The binder covers a largely helical surface of an HTH tetR-type domain-containing protein. This surface combines exposed aromatic rings, positively charged side chains and backbone groups available for hydrogen bonding, with the target's N-terminal segment lying alongside. All structures and binding outcomes described here come from computation, not measurement.

Target sequence: MALTIMSGYGLLKHNQASASVNAMNVVNDSPRRKELTRVAAQLFVQEGFDRTTVRMLAQEMGIKSGSLFHHFRDKQEILCAVIEEGTQNALVIANDALVQCEDTPEARLHAMARAHLETLLTDRNAHVVALYEWRRLDEASREHLIHLRDAYEALWQGVIADALEVGLIRGDKALVSRFVLGALNWTVRWYDPAGPRSPEELARELIAMMTARGH

Starting binder sequence: GIEELYEEYEEIFDKFENGEFPNQEDLEEYIEELLEDLEEFVEENGLDEDDIKIFENVIELFEKAMETGENIEWGDFLDELEEFLEKLMKKFEQ

The starting binder uses mainly its first and fourth helices. From helix 1, F13, F16 and E17 gather around the target's F69. From helix 4, I72 and D76 meet the target's H70, while E82 and E83 form salt bridges with the target's R55 and K64, respectively. Each candidate makes changes to the running best, which begins as this design.

## Candidate 1: E17→D and D79→E

When E17→D and D79→E are modeled together, the complex is destabilized, so neither is retained. Both preserve charge but alter reach. In helix 1, the shorter D17 still hydrogen-bonds to the backbone of the target's V54 but loses the target's F69 and K75. In helix 4, the longer E79 gives up backbone hydrogen bonds to the target's G66 and S67, keeping contact only with S67. The binder moves, and the salt bridges from E82 and E83 break, although its D14 gains one to the target's R55. Length probably matters at one or both changed positions.

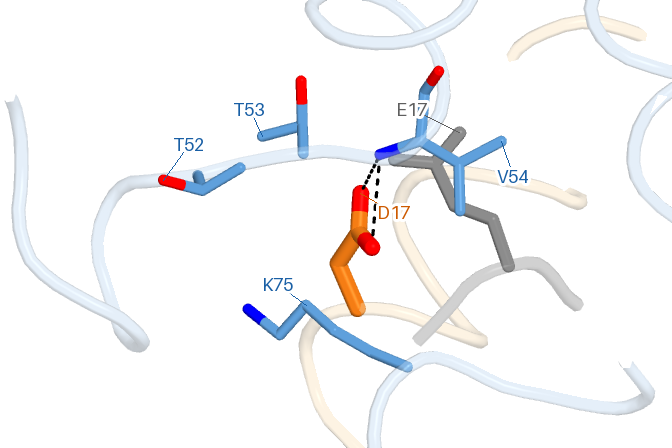
E17→D near the target's T52, T53, V54 and K75, with the old binder laid onto the new pose; in close-ups the old side chain is gray, the new one orange and target residues blue. Each close-up shows one of several predicted models, with close polar atoms joined by dashes; the text goes by what most predictions agree on, which may be fewer bonds.

## Candidate 2: E67→A

E67→A likely makes the binder neither tighter nor looser than the running best. This helix 3 position has no lasting contact with the target as either residue. The binder settles a little differently, but the glutamate appears dispensable, and the change is set aside.

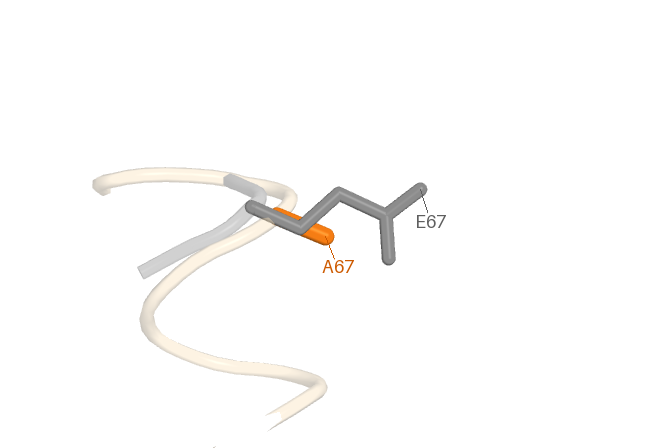
E67→A, with no target residue close enough to draw.

## Candidate 3: D76→N and E83→R

The D76→N, E83→R variant is dropped, as it is predicted to bind much worse. N76 preserves the helix 4 hydrogen bond to the target's H70. R83, however, replaces a salt bridge to the target's K64 with a glancing contact between like charges, and the binder is displaced. Charge reversal is the plausible cause, though the paired changes leave this unproven.

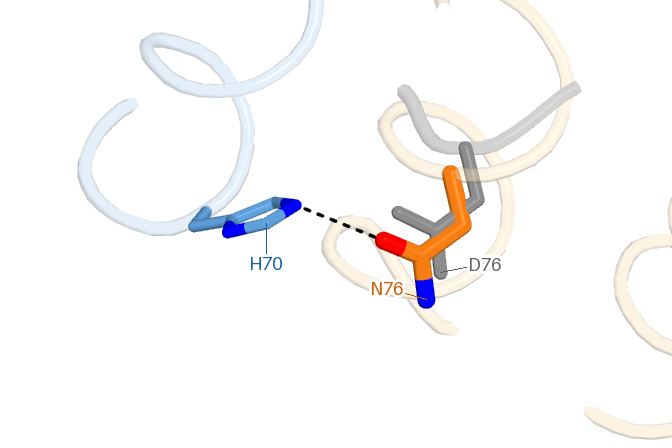
D76→N beside the target's H70.

## Candidate 4: Y9→H

Modeling Y9→H strongly destabilizes the complex, and the change is rejected. The binder's Y9, in helix 1, only grazes the target's R55, yet with histidine no reliable binding arrangement emerges. So faint a contact does not explain the loss; the tyrosine may instead support the binder's own structure.

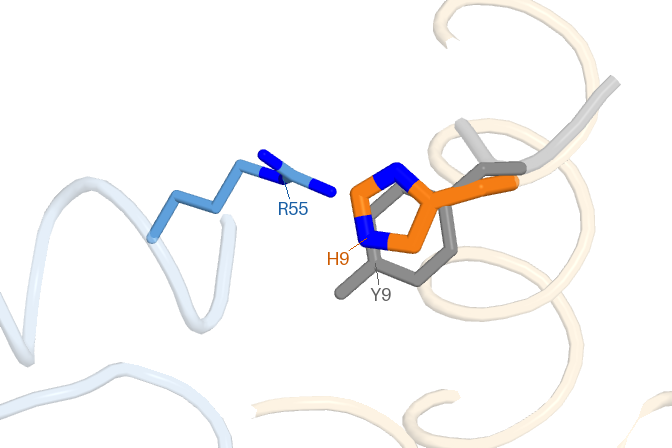
Y9→H near the target's R55, with the variant laid onto the earlier design's pose.

## Candidate 5: Y6→K and E29→M

Y6→K with E29→M likely makes a tighter binder, and this becomes the running best. In helix 1, Y6 brushes the target's R55, whereas K6 makes no sustained contact. Position 29, in helix 2, makes none before or after. The binder repositions, but these contacts do not account for the gain, and neither change can be credited alone.

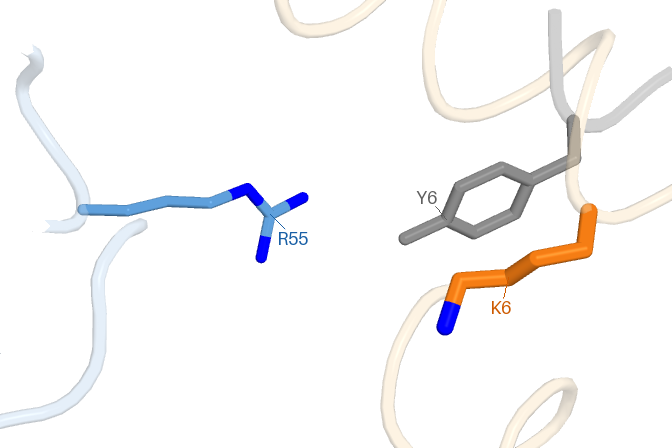
Y6→K near the target's R55.

## Candidate 6: Y9→F and N71→Q

The Y9→F, N71→Q variant is predicted to bind worse and is discarded. F9 lacks the tyrosine hydroxyl but still skims the target's R55. At the start of helix 4, N71 hydrogen-bonds to the backbone of the target's F72 and R73; the longer Q71 keeps only the R73 bond, while leaning against the target's F69. The binder shifts, gaining contacts with the target's N-terminal segment as its L78 leaves the target's F69. Asparagine may fit this backbone better, although the missing hydroxyl could also contribute.

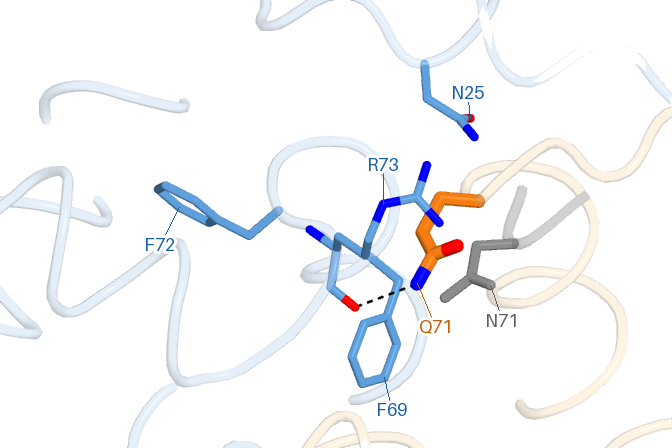
N71→Q among the target's N25, F69, F72 and R73.

## Candidate 7: M66→F and D79→N

With M66→F and D79→N modeled, the complex is stabilized, and both changes enter the running best. Position 66, in helix 3, has no persistent target contact with either side chain here. N79 still rests against the target's K64 and G66 and bonds to the G66 backbone, but its hydrogen bond to the target's S67 is no longer to the backbone. Asparagine has aspartate's length and can donate as well as accept hydrogen bonds, which may suit this site. The contribution of F66 cannot be separated.

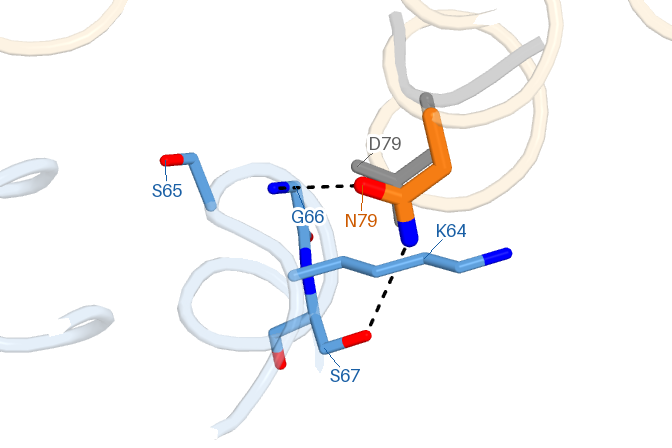
D79→N beside the target's K64, S65, G66 and S67.

## Candidate 8: E17→K

E17→K likely makes the binder far looser, so glutamate stays. E17 lies against the target's T53, V54 and F69 and hydrogen-bonds to the backbone of its V54 and K75. With lysine, no dependable placement is found. A carboxylate can accept a hydrogen bond from a backbone NH, whereas lysine's ammonium group cannot, so the change probably removes an anchor while adding positive charge to an already basic surface.

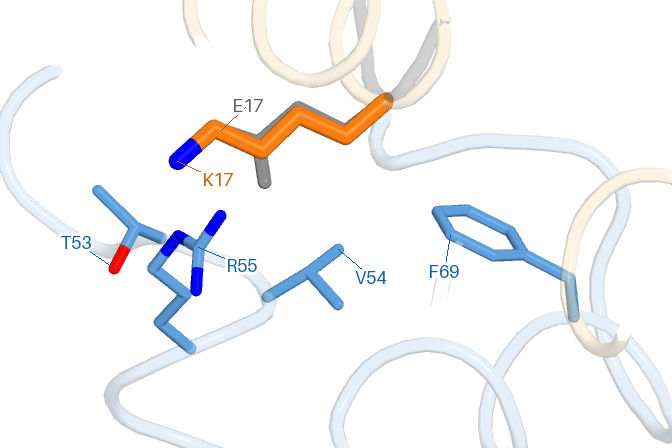
E17→K near the target's T53, V54, R55 and F69, with the variant laid onto the earlier design's pose.

## Candidate 9: Y9→F and E82→Q

The Y9→F, E82→Q variant is rejected, with much weaker predicted binding. It yields no trustworthy complex. Y9 lightly touches the target's R55, and E82 in helix 4 forms a salt bridge with that arginine, which neutral glutamine cannot reproduce. Losing this pairing is a reasonable explanation, but Y9→F also appears in the weaker candidate 6 and may share responsibility.

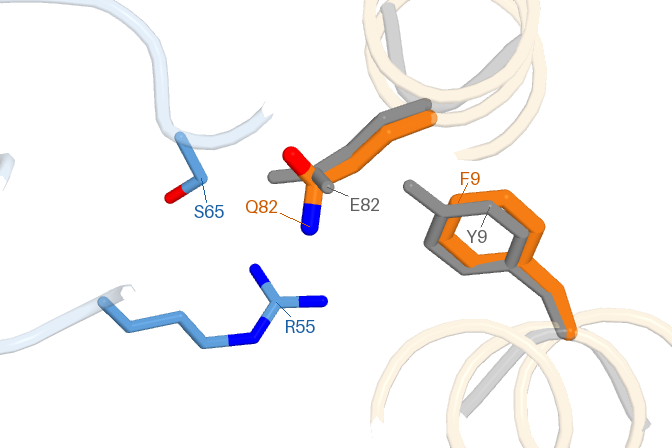
E82→Q and Y9→F near the target's R55 and S65, with the variant laid onto the earlier design's pose.

## Candidate 10: Y9→Q

When Y9→Q is modeled, the complex is greatly destabilized, and tyrosine is retained. Glutamine loses the marginal contact with the target's R55, which seems too little to explain the result. Histidine also fares badly, as do both candidates containing phenylalanine. The large ring and its hydroxyl may together help hold helix 1 in place.

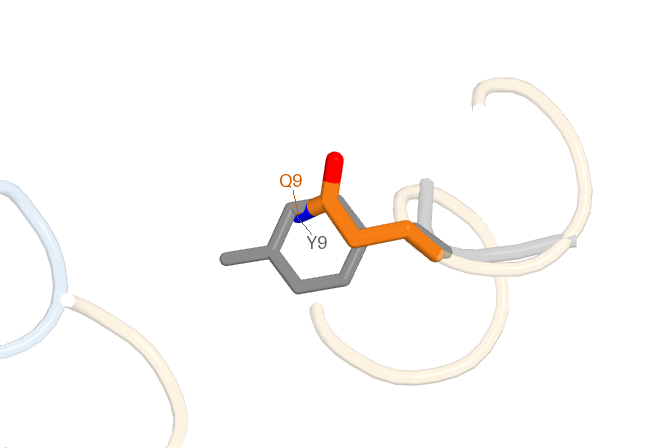
Y9→Q, with the old binder laid onto the new pose and no target residue close enough to draw.

## Candidate 11: F13→T and N71→Y

F13→T with N71→Y likely makes a much looser binder and is not carried forward. No credible binding arrangement remains. In helix 1, F13 contacts the target's V54, R55, S65 and F69, a span that small threonine is unlikely to fill. Tyrosine at 71 replaces a compact amide bonded to the backbone of the target's R73 with a bulky ring. Either change could be disruptive.

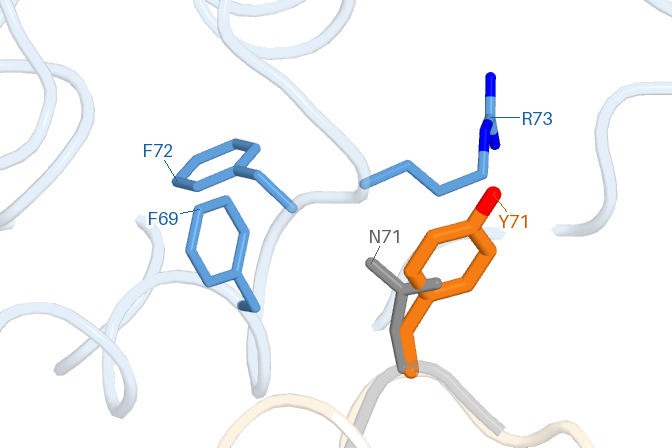
N71→Y near the target's F69, F72 and R73, with the variant laid onto the earlier design's pose.

## Candidate 12: I72→G

The I72→G variant is kept as the running best, since it is predicted to bind better. I72, in helix 4, presses its side chain against the target's H70. Glycine instead uses its backbone to hydrogen-bond to H70 and to the backbone of the target's F69. The binder's N71 also gains a bond to that F69 backbone, and its D76 nestles against H70. Removing the side chain probably lets the main chains approach, outweighing the contacts lost from F13 to the target's V54 and from L78 to the target's F69.

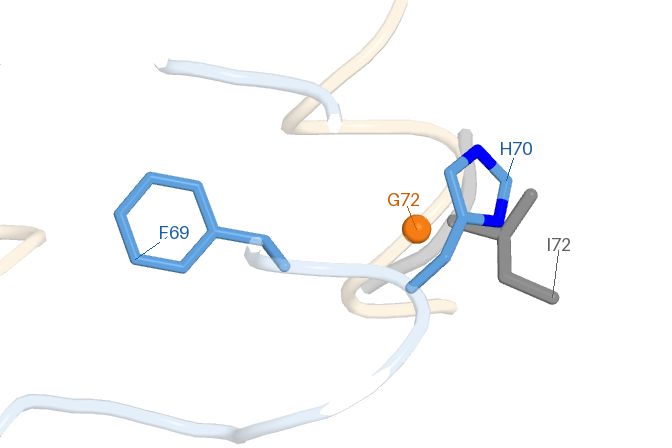
I72→G beside the target's F69 and H70, with the old binder laid onto the new pose.

## Candidate 13: F62→I and E82→Y

Modeled together, F62→I and E82→Y destabilize the complex and are abandoned. In helix 3, I62 reaches the target's L12, where F62 has no regular contact. Y82, however, loses the salt bridge to the target's R55, and N71 loses its bonds to the backbone of the target's F69 and F72. The new hydrophobic contact apparently fails to repay these losses. As in candidate 9, removing the charge at 82 accompanies a poorer prediction.

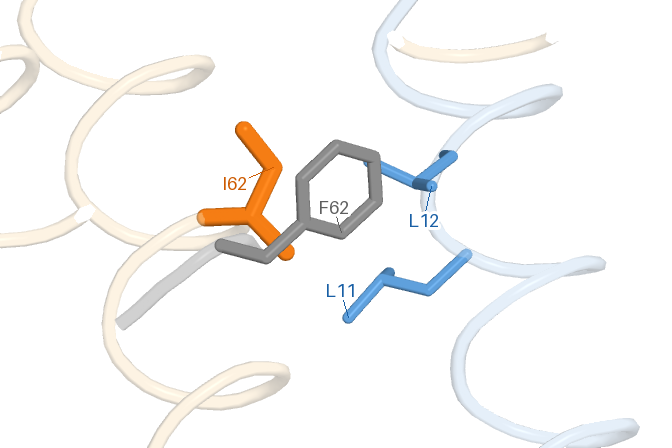
F62→I near the target's L11 and L12.

## Candidate 14: E7→A and E83→D

E7→A with E83→D likely leaves binding strength about the same, so the running best stands. Position 7, in helix 1, does not engage the target in either form. D83 preserves the salt bridge to the target's K64, perhaps because the flexible lysine accommodates a shorter partner. Alongside candidate 3, this suggests that charge matters more than length here.

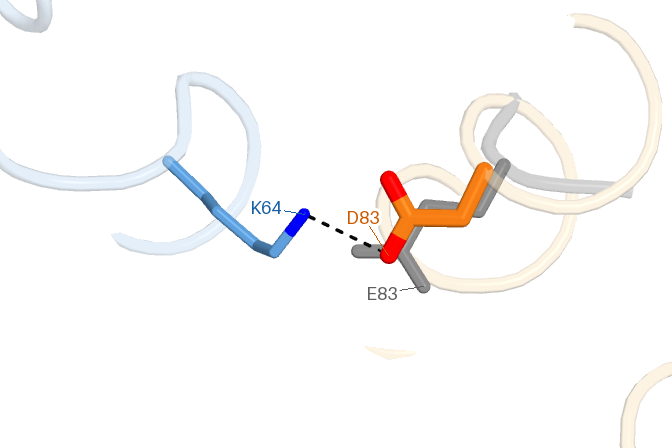
E83→D beside the target's K64.

## Candidate 15: F16→K and E63→F

The F16→K, E63→F variant offers no predicted gain or loss and is not adopted. K16 still lies against the target's F69, presumably through its hydrocarbon stem. In helix 3, F63 keeps the contact E63 makes with the target's Y9 and adds the target's L12. Other contacts are exchanged: the binder's E32 gains a salt bridge to the target's K13, for example, while N71 loses its bond to the backbone of the target's R73.

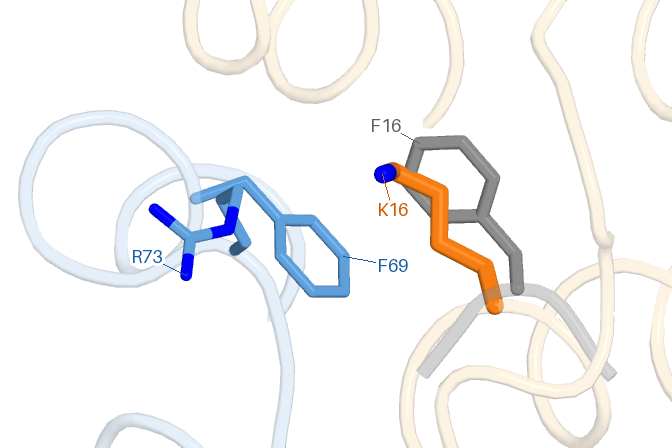
F16→K beside the target's F69 and R73.

## Candidate 16: E63→F

When E63→F is modeled alone, the complex is essentially unaffected, and the change is left out. F63 again touches the target's Y9 and L12. The binder's F66 also reaches that L12, and its E39 meets the target's L3 and M6. Extra contact with this segment thus brings no evident benefit. Comparison with candidate 15 also suggests that F16→K is roughly neutral.

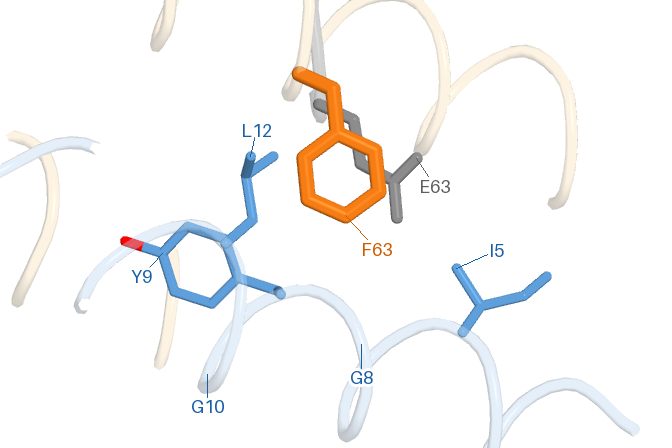
E63→F among the target's I5, G8, Y9, G10 and L12.

## Candidate 17: E43→K and G46→N

E43→K with G46→N likely neither tightens nor loosens binding, leaving the running best unchanged. Position 43, in helix 2, just brushes the target's L3 with either charge, and loop position 46 has no stable target contact before or after. Charge reversal is probably tolerated here because it breaks no salt bridge to the target.

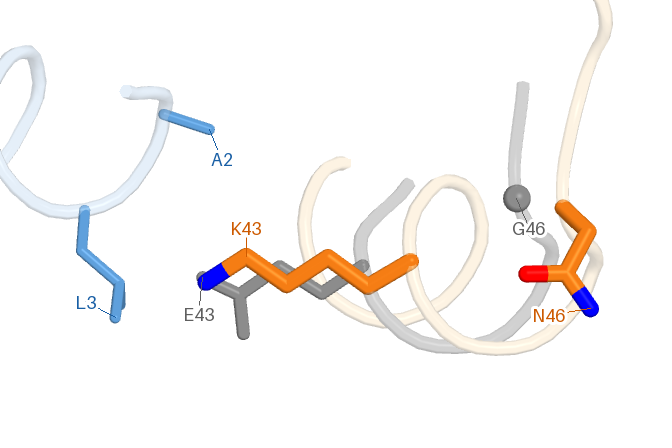
E43→K and G46→N near the target's A2 and L3.

## Candidate 18: E73→S and D76→P

The E73→S, D76→P variant is dropped, with far weaker binding predicted. Both helix 4 positions lose the target's H70, which E73 grazes and D76 hydrogen-bonds to. The binder moves, and although L78 regains the target's F69, N71 and G72 lose their bonds to its backbone, and N71 its bond to the target's F72. Proline lacks a backbone NH and may distort the helix, making it the likelier, though not isolated, cause.

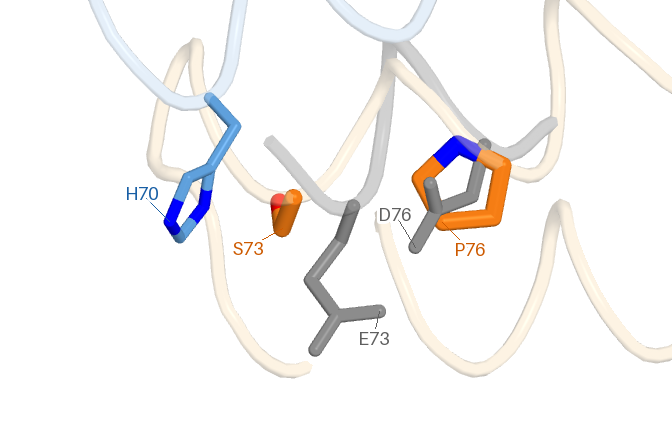
D76→P and E73→S near the target's H70.

## The resulting binder

The best design overall is candidate 12, carrying Y6→K, E29→M, M66→F, D79→N and I72→G. It is predicted to bind far better than the starting design, with a confidently modeled interface.

Final binder sequence: GIEELKEEYEEIFDKFENGEFPNQEDLEMYIEELLEDLEEFVEENGLDEDDIKIFENVIELFEKAFETGENGEWGDFLNELEEFLEKLMKKFEQ

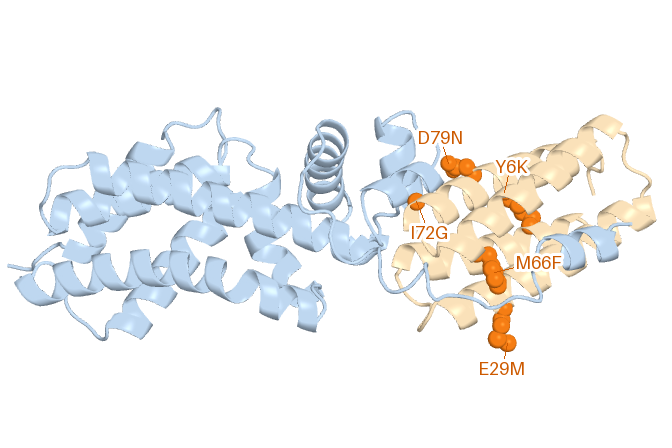
The final complex, with the target pale blue, the binder pale orange and side chains that differ from the start as orange spheres.

The predictions favor an interface carried by helices 1 and 4. In helix 1, they favor a large hydrophobic residue, F13, against the target's R55, S65 and F69, and glutamate at 17 for the backbone of the target's V54. Tyrosine is preferred at binder position 9 despite its minimal contact, whereas position 16 accepts phenylalanine or lysine.

In helix 4, the favored arrangement is a compact amide at 71 and glycine at 72, bonding closely to the target's backbone around F69, with D76 meeting the target's H70. A short polar side chain, asparagine in the best design, suits position 79 beside the target's G66 and S67. Acidic residues are favored at 82 for the target's R55 and at 83 for its K64, with either length tolerated at 83. Several of these preferences rest on paired changes and remain inferences.

The predictions argue against positive charge at 17 or 83, loss of charge at 82, added bulk at 71 or 72, and proline at 76. Extra hydrophobic contact with the target's N-terminal segment shows no predicted advantage.